# Fitting an antibody to the terminase small subunit

This site on the terminase small subunit poses a mixed chemical problem. An acidic loop lies among helices bearing both charged and hydrophobic side chains, so a binder must accommodate opposite charges and nonpolar surface within one footprint.

Target: MTKTKKQIKMEKLKRELRFLIDEDNEIEVEKVDRYLNLVSIFYDLDKSIKDKGVMVETVNANQTFLKENPAVTAKTKVNASLLKLDVFFDKKREEYEAKMAKSNEIDEEDFT

Starting antibody Fv: VH: EVQLVQSGAEVKKPGASVKVSCKASGYSVYYHYIHWVRQAPGQGLEWIGGITLDSDDAIYRRKFQGRVTMTADTSTSTVYMELSSLRSEDTAVYYCARLGRRRSSYWGQGTLVTVSS VL: DVQVTQSPSSLSASVGDRVTITCRSSQSLSSRKRGFYLSWYLHKPGKAPQLLIYEVSNRASGVPDRFSGSGSGTDFTLTISSLQPEDFATYYCMQRGIDDLTFGQGTKVEIK

A model of the two together, with the target as the first chain:
């Protein structure tokens, strides 16, 4: 079965996030899964806005008027939740980079 | 505790396919890659690819792409590695493994696959 | 893909010797773009490979103090400070990236 572009993108994102965490820590694994779920929702909301626009026609009591597409507000709330999880992953990335910078060797010949 | 139990030894002719199973137990293996690593006689360890039980996401070493297919059956906690178009150089012990990043590595007992004419 | 190359391919040593095995990666330990983790494994015939060192320099649980790892950039070293009879085996470095994994060729350590 051929994978969609969205599926490929999500799988790649999953691998990148899994790289940063302790995979033996189930709480950290769960944070990756929640993040991916929210990203998927974010893209679905974005598609709704693209398809219907930020303002949609609503009929009420034989009148037509414009109101905000509910996906706009929902997308903002999902984005706020993603930003909170980004703090966790940004910290993990900083820890990886700091650890690699601290992988300095001391010249062993100077100590013998 | 993580345990990986593999299917038994196989003898195959060149051009055939082999499918090796690896049954995993332990909660933490569900989200992890189960990797396949082989060792031919007199050779070092060679990674073939890996697959997760939770999403059926498979990654393959480029050398094997096109000849290997990995699948997962989440209901039985079993992963499978199928290698097609077998050659004599595919004779090896095939291991499934959970290769932990920080501390734990768990290895199956190995499955000898012999390809002989 | 990140390649790792070990040297030497084999060596002979006596109990009590200091043994050094090197591993060179084709890419530097750097940002998440091409980041990887470097590990060292011990492998004896008829047994499963055993993790010795993870993330360049951390000893795995139960690994004796005589084993140490170091390195940065592209050059990594496993050192056995005082070789013991149980240490003759084949040693592998391994890189683990986001979506690839590579073992070095192995270094066979034989006791004279």

All structures and binding effects here, however plausible, are computed rather than measured. H: and L: mark the antibody's heavy and light chains, each numbered sequentially; target residues have no prefix. Each round modifies the baseline, the best design so far.

## Round 1

Predicted affinity following H:Y27→R/H:H32→Y turns out lower, so both changes are dropped. In the baseline's CDR-H1, H:Y27 rests against E26, and H:H32 hydrogen-bonds to the E23 backbone. The variant cannot be placed reliably, leaving the cause unclear.

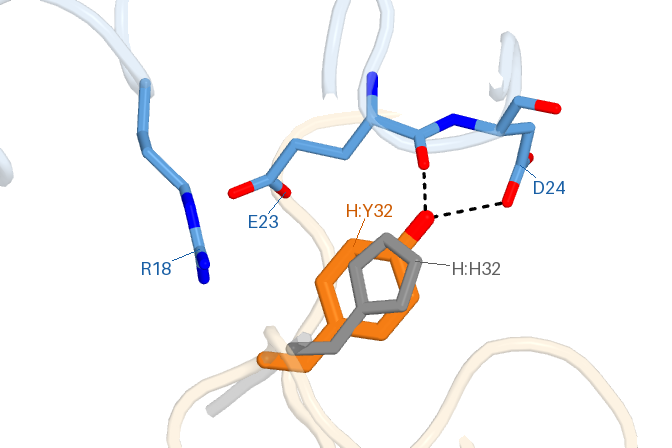
H:H32→Y near R18, E23 and D24, with the old side chain gray, the new one orange and target residues blue. Throughout, dashed lines are the polar contacts of just the one model drawn; the description keeps to bonds found in a majority of the models.

## Round 2

Once H:D57→E/H:R101→Q is made, the modelled interaction is roughly preserved, and the baseline stands. In CDR-H2, the longer acid keeps the salt bridge to R15 but remains near the like-charged E11. In CDR-H3, glutamine trades a hydrogen bond to the F19 backbone for bonds to E23 and D24, perhaps an even exchange.

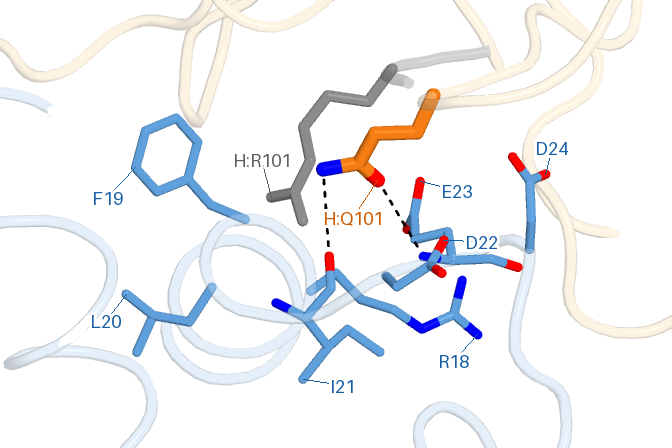
H:R101→Q beside target residues R18 through D24.

## Round 3

Put simply, L:F36→T is predicted to loosen binding, and it is discarded. This CDR-L1 phenylalanine bonds to Y96 through its backbone. A β-branched threonine might reshape the loop, but no dependable pose is available to check this.

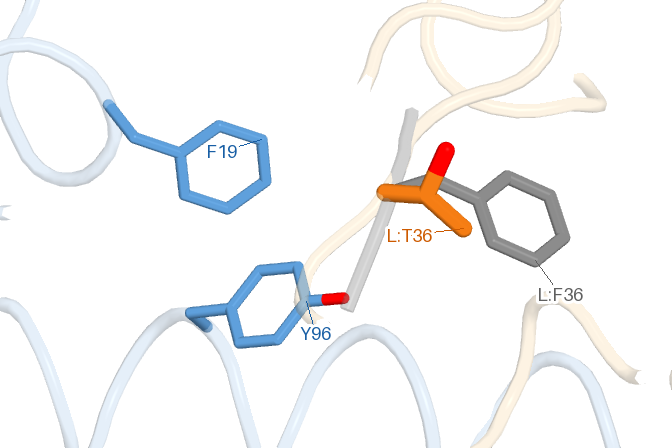
L:F36→T near F19 and Y96.

## Round 4

Computed affinity following H:R103→S turns out higher, making this the new baseline. A salt bridge from CDR-H3 to D22 gives way to a hydrogen bond with D24. A small hydroxyl group may fit the acidic loop better than a long, flexible cation.

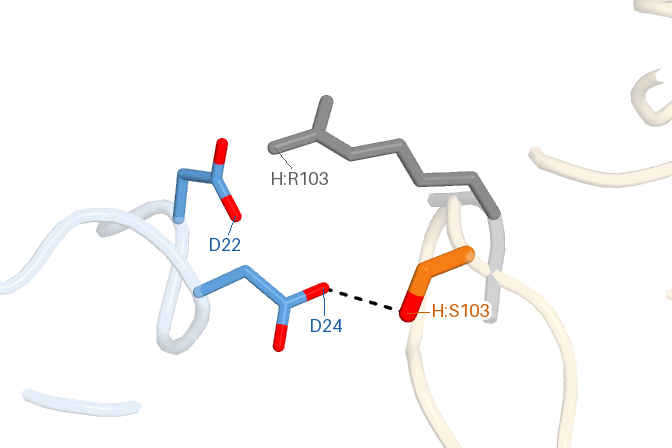
H:R103→S beside D22 and D24.

## Round 5

Once H:R101→P is made, the predicted interaction is undermined, so arginine stays. It donates hydrogen bonds to the backbone of F19 and I21, whereas proline has no donor and only grazes E23. Losing those bonds plausibly matters in this pose.

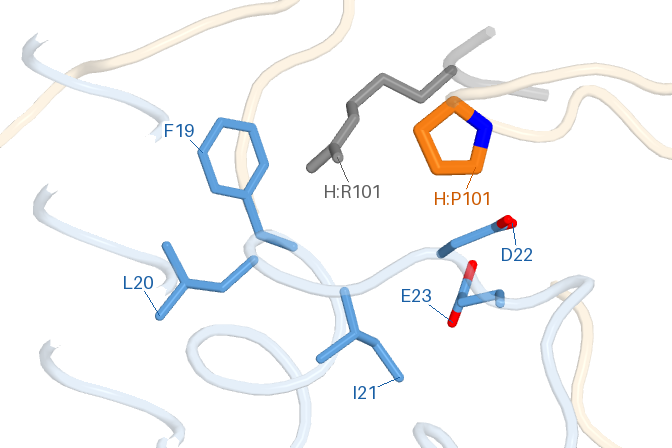
H:R101→P beside target residues F19 through E23.

## Round 6

The pair H:S103→K/L:D99→E is expected to make the antibody stick less tightly, and is rejected. Lysine replaces serine's hydrogen bond to D24 with packing and a backbone bond. In CDR-L3, glutamate forms a salt bridge to R15, which aspartate scarcely reaches. The result fits a preference for a small residue at H:103, although neither change is isolated.

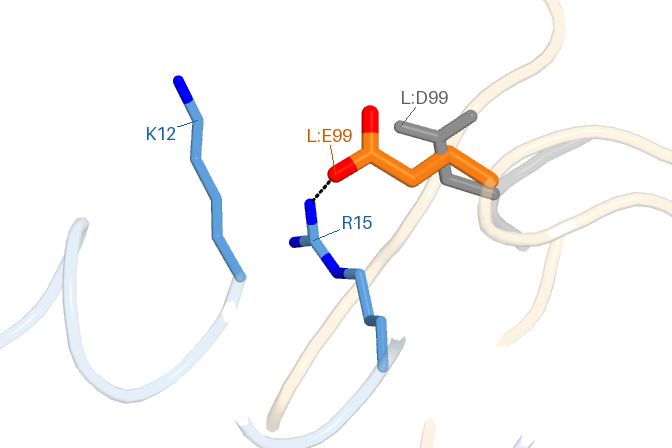
L:D99→E near K12 and R15.

## Round 7

Predicted affinity following L:R96→Q is essentially unchanged, and the baseline is retained. This CDR-L3 arginine only brushes F19 and E23 in the current model, and glutamine brushes F19 alone, so there seems little direct contact to lose.

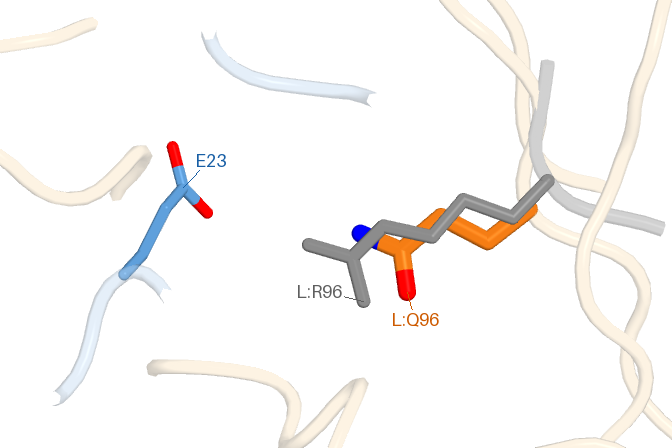
L:R96→Q near E23.

## Round 8

With H:Y33→F/L:L29→K in place, modelled binding stays about level, and neither change is kept. Phenylalanine in CDR-H1 lies more fully against R15, while lysine in CDR-L1 gives up leucine's nonpolar contact with M100. Gain and loss may cancel.

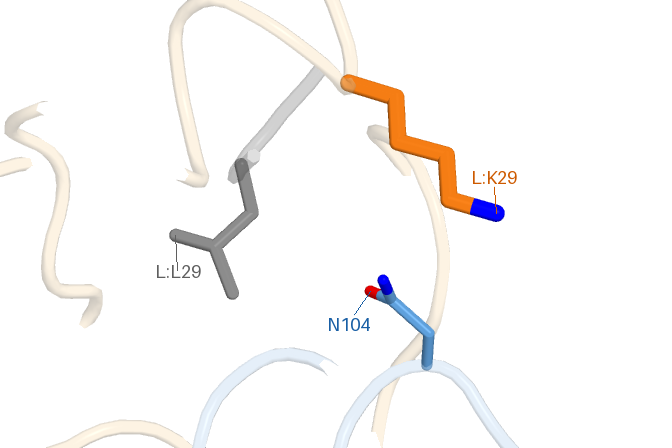
L:L29→K near N104, with the old binder superposed on the new pose.

## Round 9

Put simply, H:D57→T/L:E55→Y makes the antibody stick far less tightly in the prediction, and is discarded. The original acids, in CDR-H2 and CDR-L2, pair with R15 and K99 respectively. Removing both salt bridges is a likely cause, though the variant yields no trustworthy pose.

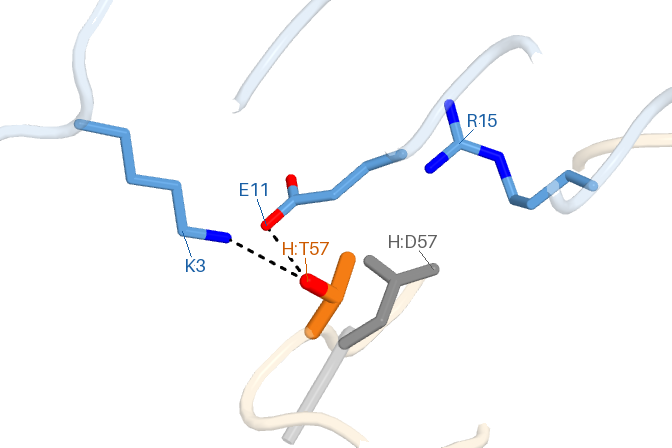
H:D57→T near K3, E11 and R15.

## Round 10

Computed affinity following L:G35→L/L:N58→K turns out higher, and both changes enter the baseline. Where glycine in CDR-L1 hardly meets the target, leucine nestles among E16, F19, L20 and Y96. The pose shifts, and H:R102 gains a salt bridge to D22. In CDR-L2, lysine replaces an asparagine with no steady contact and sits near the like-charged K99. Hydrophobic burial by leucine is therefore the more natural explanation, but it is not tested alone.

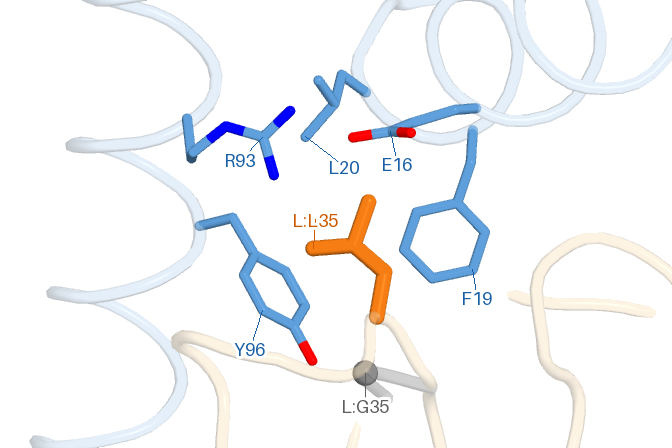
L:G35→L among E16, F19, L20, R93 and Y96.

## Round 11

Once H:Y31→R/L:S30→L is made, the predicted interaction is severely undermined, so the baseline stands. Tyrosine in CDR-H1 lies against E26 and V29; arginine adds salt bridges to E26 and D33, while the CDR-L1 leucine merely skims N104 and I106. However, the pose moves, breaking the bonds from H:H32 to D24 and H:S55 to K14. The new ion pairs may cost more than they return.

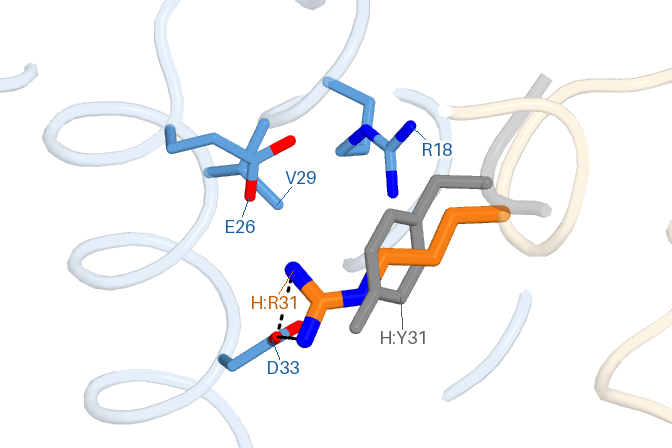
H:Y31→R near R18, E26, V29 and D33, with the old binder superposed on the new pose.

## Round 12

On this baseline, H:R101→P is predicted to leave the antibody sticking much as before, and is not adopted. Hydrogen bonds to the F19 and I21 backbone again disappear, yet without the penalty of round 5. Perhaps the contacts gained in round 10 make them dispensable.

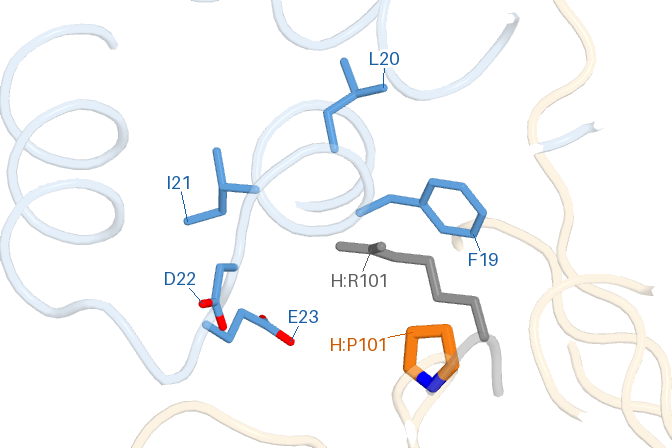
H:R101→P alongside target residues F19 through E23.

## Round 13

Modelled affinity following H:H32→Y/L:I98→P turns out lower, and the pair is dropped. Tyrosine keeps histidine's hydrogen bond to D24 but loses its packing against E23. Proline in CDR-L3 covers R15, E16 and F19, as isoleucine does. Suspicion falls on the bulkier tyrosine, also present in round 1, though it is never tested alone.

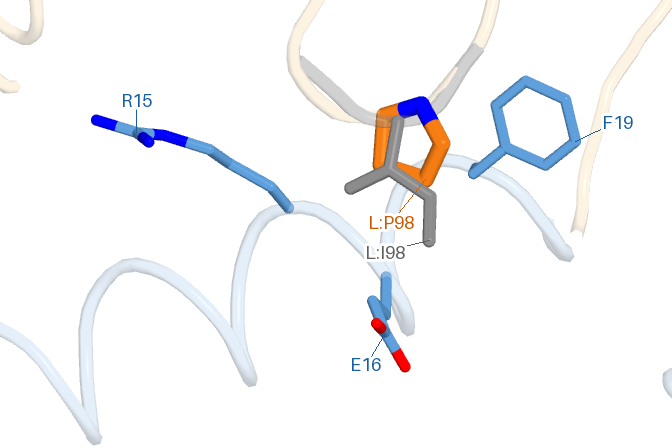
L:I98→P against R15, E16 and F19.

## Round 14

Once L:R96→Q/L:I98→P is made, the predicted interaction is strengthened, and both changes are carried forward. Glutamine grazes F19 as arginine does, proline keeps isoleucine's partners, and H:R101 loses its bond to I21. These contacts do not explain the gain. Proline might stiffen CDR-L3 in a useful shape, possibly helped by its new neighbour.

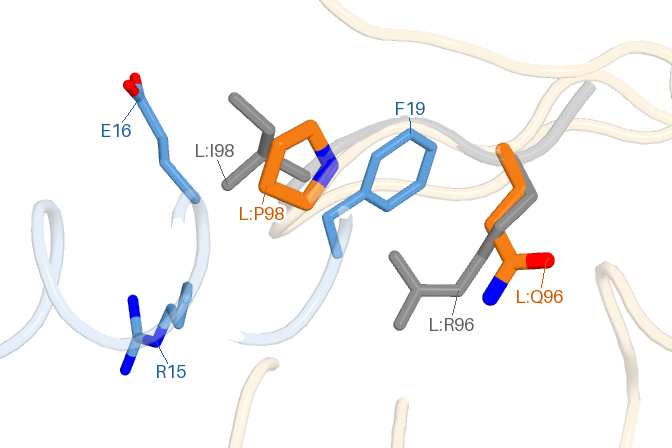
L:R96→Q/L:I98→P near R15, E16 and F19.

## Round 15

Put simply, H:H32→G/H:R98→E is predicted to loosen binding greatly, and is rejected. Glycine abandons histidine's contacts with E23 and D24, while glutamate in CDR-H3 loses arginine's faint contact with D24. The pose shifts, sacrificing salt bridges to R18 and E23. Removing the ring while reversing a nearby charge probably unsettles the hold on the acidic loop.

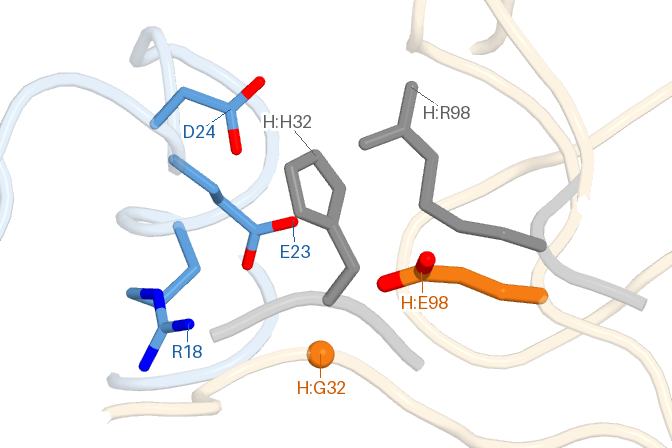
H:H32→G/H:R98→E near R18, E23 and D24.

## What this target wants

The best design comes from round 14 and carries H:R103→S/L:G35→L/L:N58→K/L:R96→Q/L:I98→P. Its predicted binding is far better than that of the starting antibody, with moderate confidence in the modelled interface.

Its sequence: VH: EVQLVQSGAEVKKPGASVKVSCKASGYSVYYHYIHWVRQAPGQGLEWIGGITLDSDDAIYRRKFQGRVTMTADTSTSTVYMELSSLRSEDTAVYYCARLGRRSSSYWGQGTLVTVSS VL: DVQVTQSPSSLSASVGDRVTITCRSSQSLSSRKRLFYLSWYLHKPGKAPQLLIYEVSKRASGVPDRFSGSGSGTDFTLTISSLQPEDFATYYCMQQGPDDLTFGQGTKVEIK

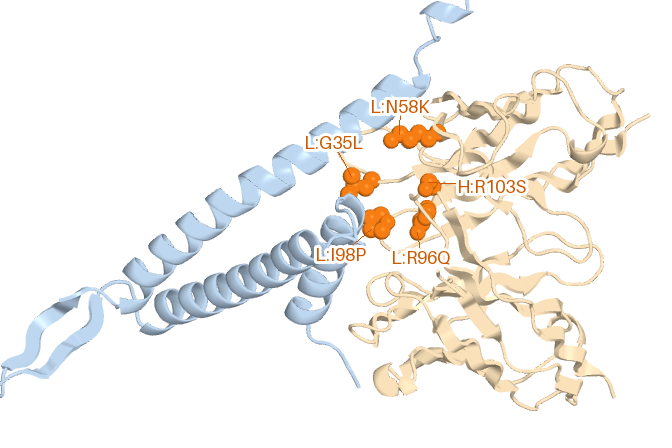
The whole final complex, with the target pale blue, the binder pale orange and side chains that differ from the start as orange spheres.

The predictions favor nonpolar cover over F19, L20, Y96 and M100, supplied by L:L35, L:F36 and L:Y37, with L:P98 lying against R15, E16 and F19. Around this patch, they favor acids facing the target's basic residues: H:D54 at R18, aspartate or glutamate at H:57 for R15, and L:E55 at K99.

At the acidic loop, the favored arrangement has H:H32 against E23 and D24, H:R102 paired with D22, and a small polar residue at H:103. Nearby, the aromatic H:Y31 covers E26 and V29. H:101 is more permissive, although its tolerance of proline depends on the surrounding design.

The predictions argue against threonine at L:36 and long cations at H:103. On evidence from paired changes only, they also discourage replacing H:Y31 or H:H32, or removing the acids at H:57 and L:55 together. An added salt bridge is no guarantee of better predicted binding, especially when existing contacts are lost along the way.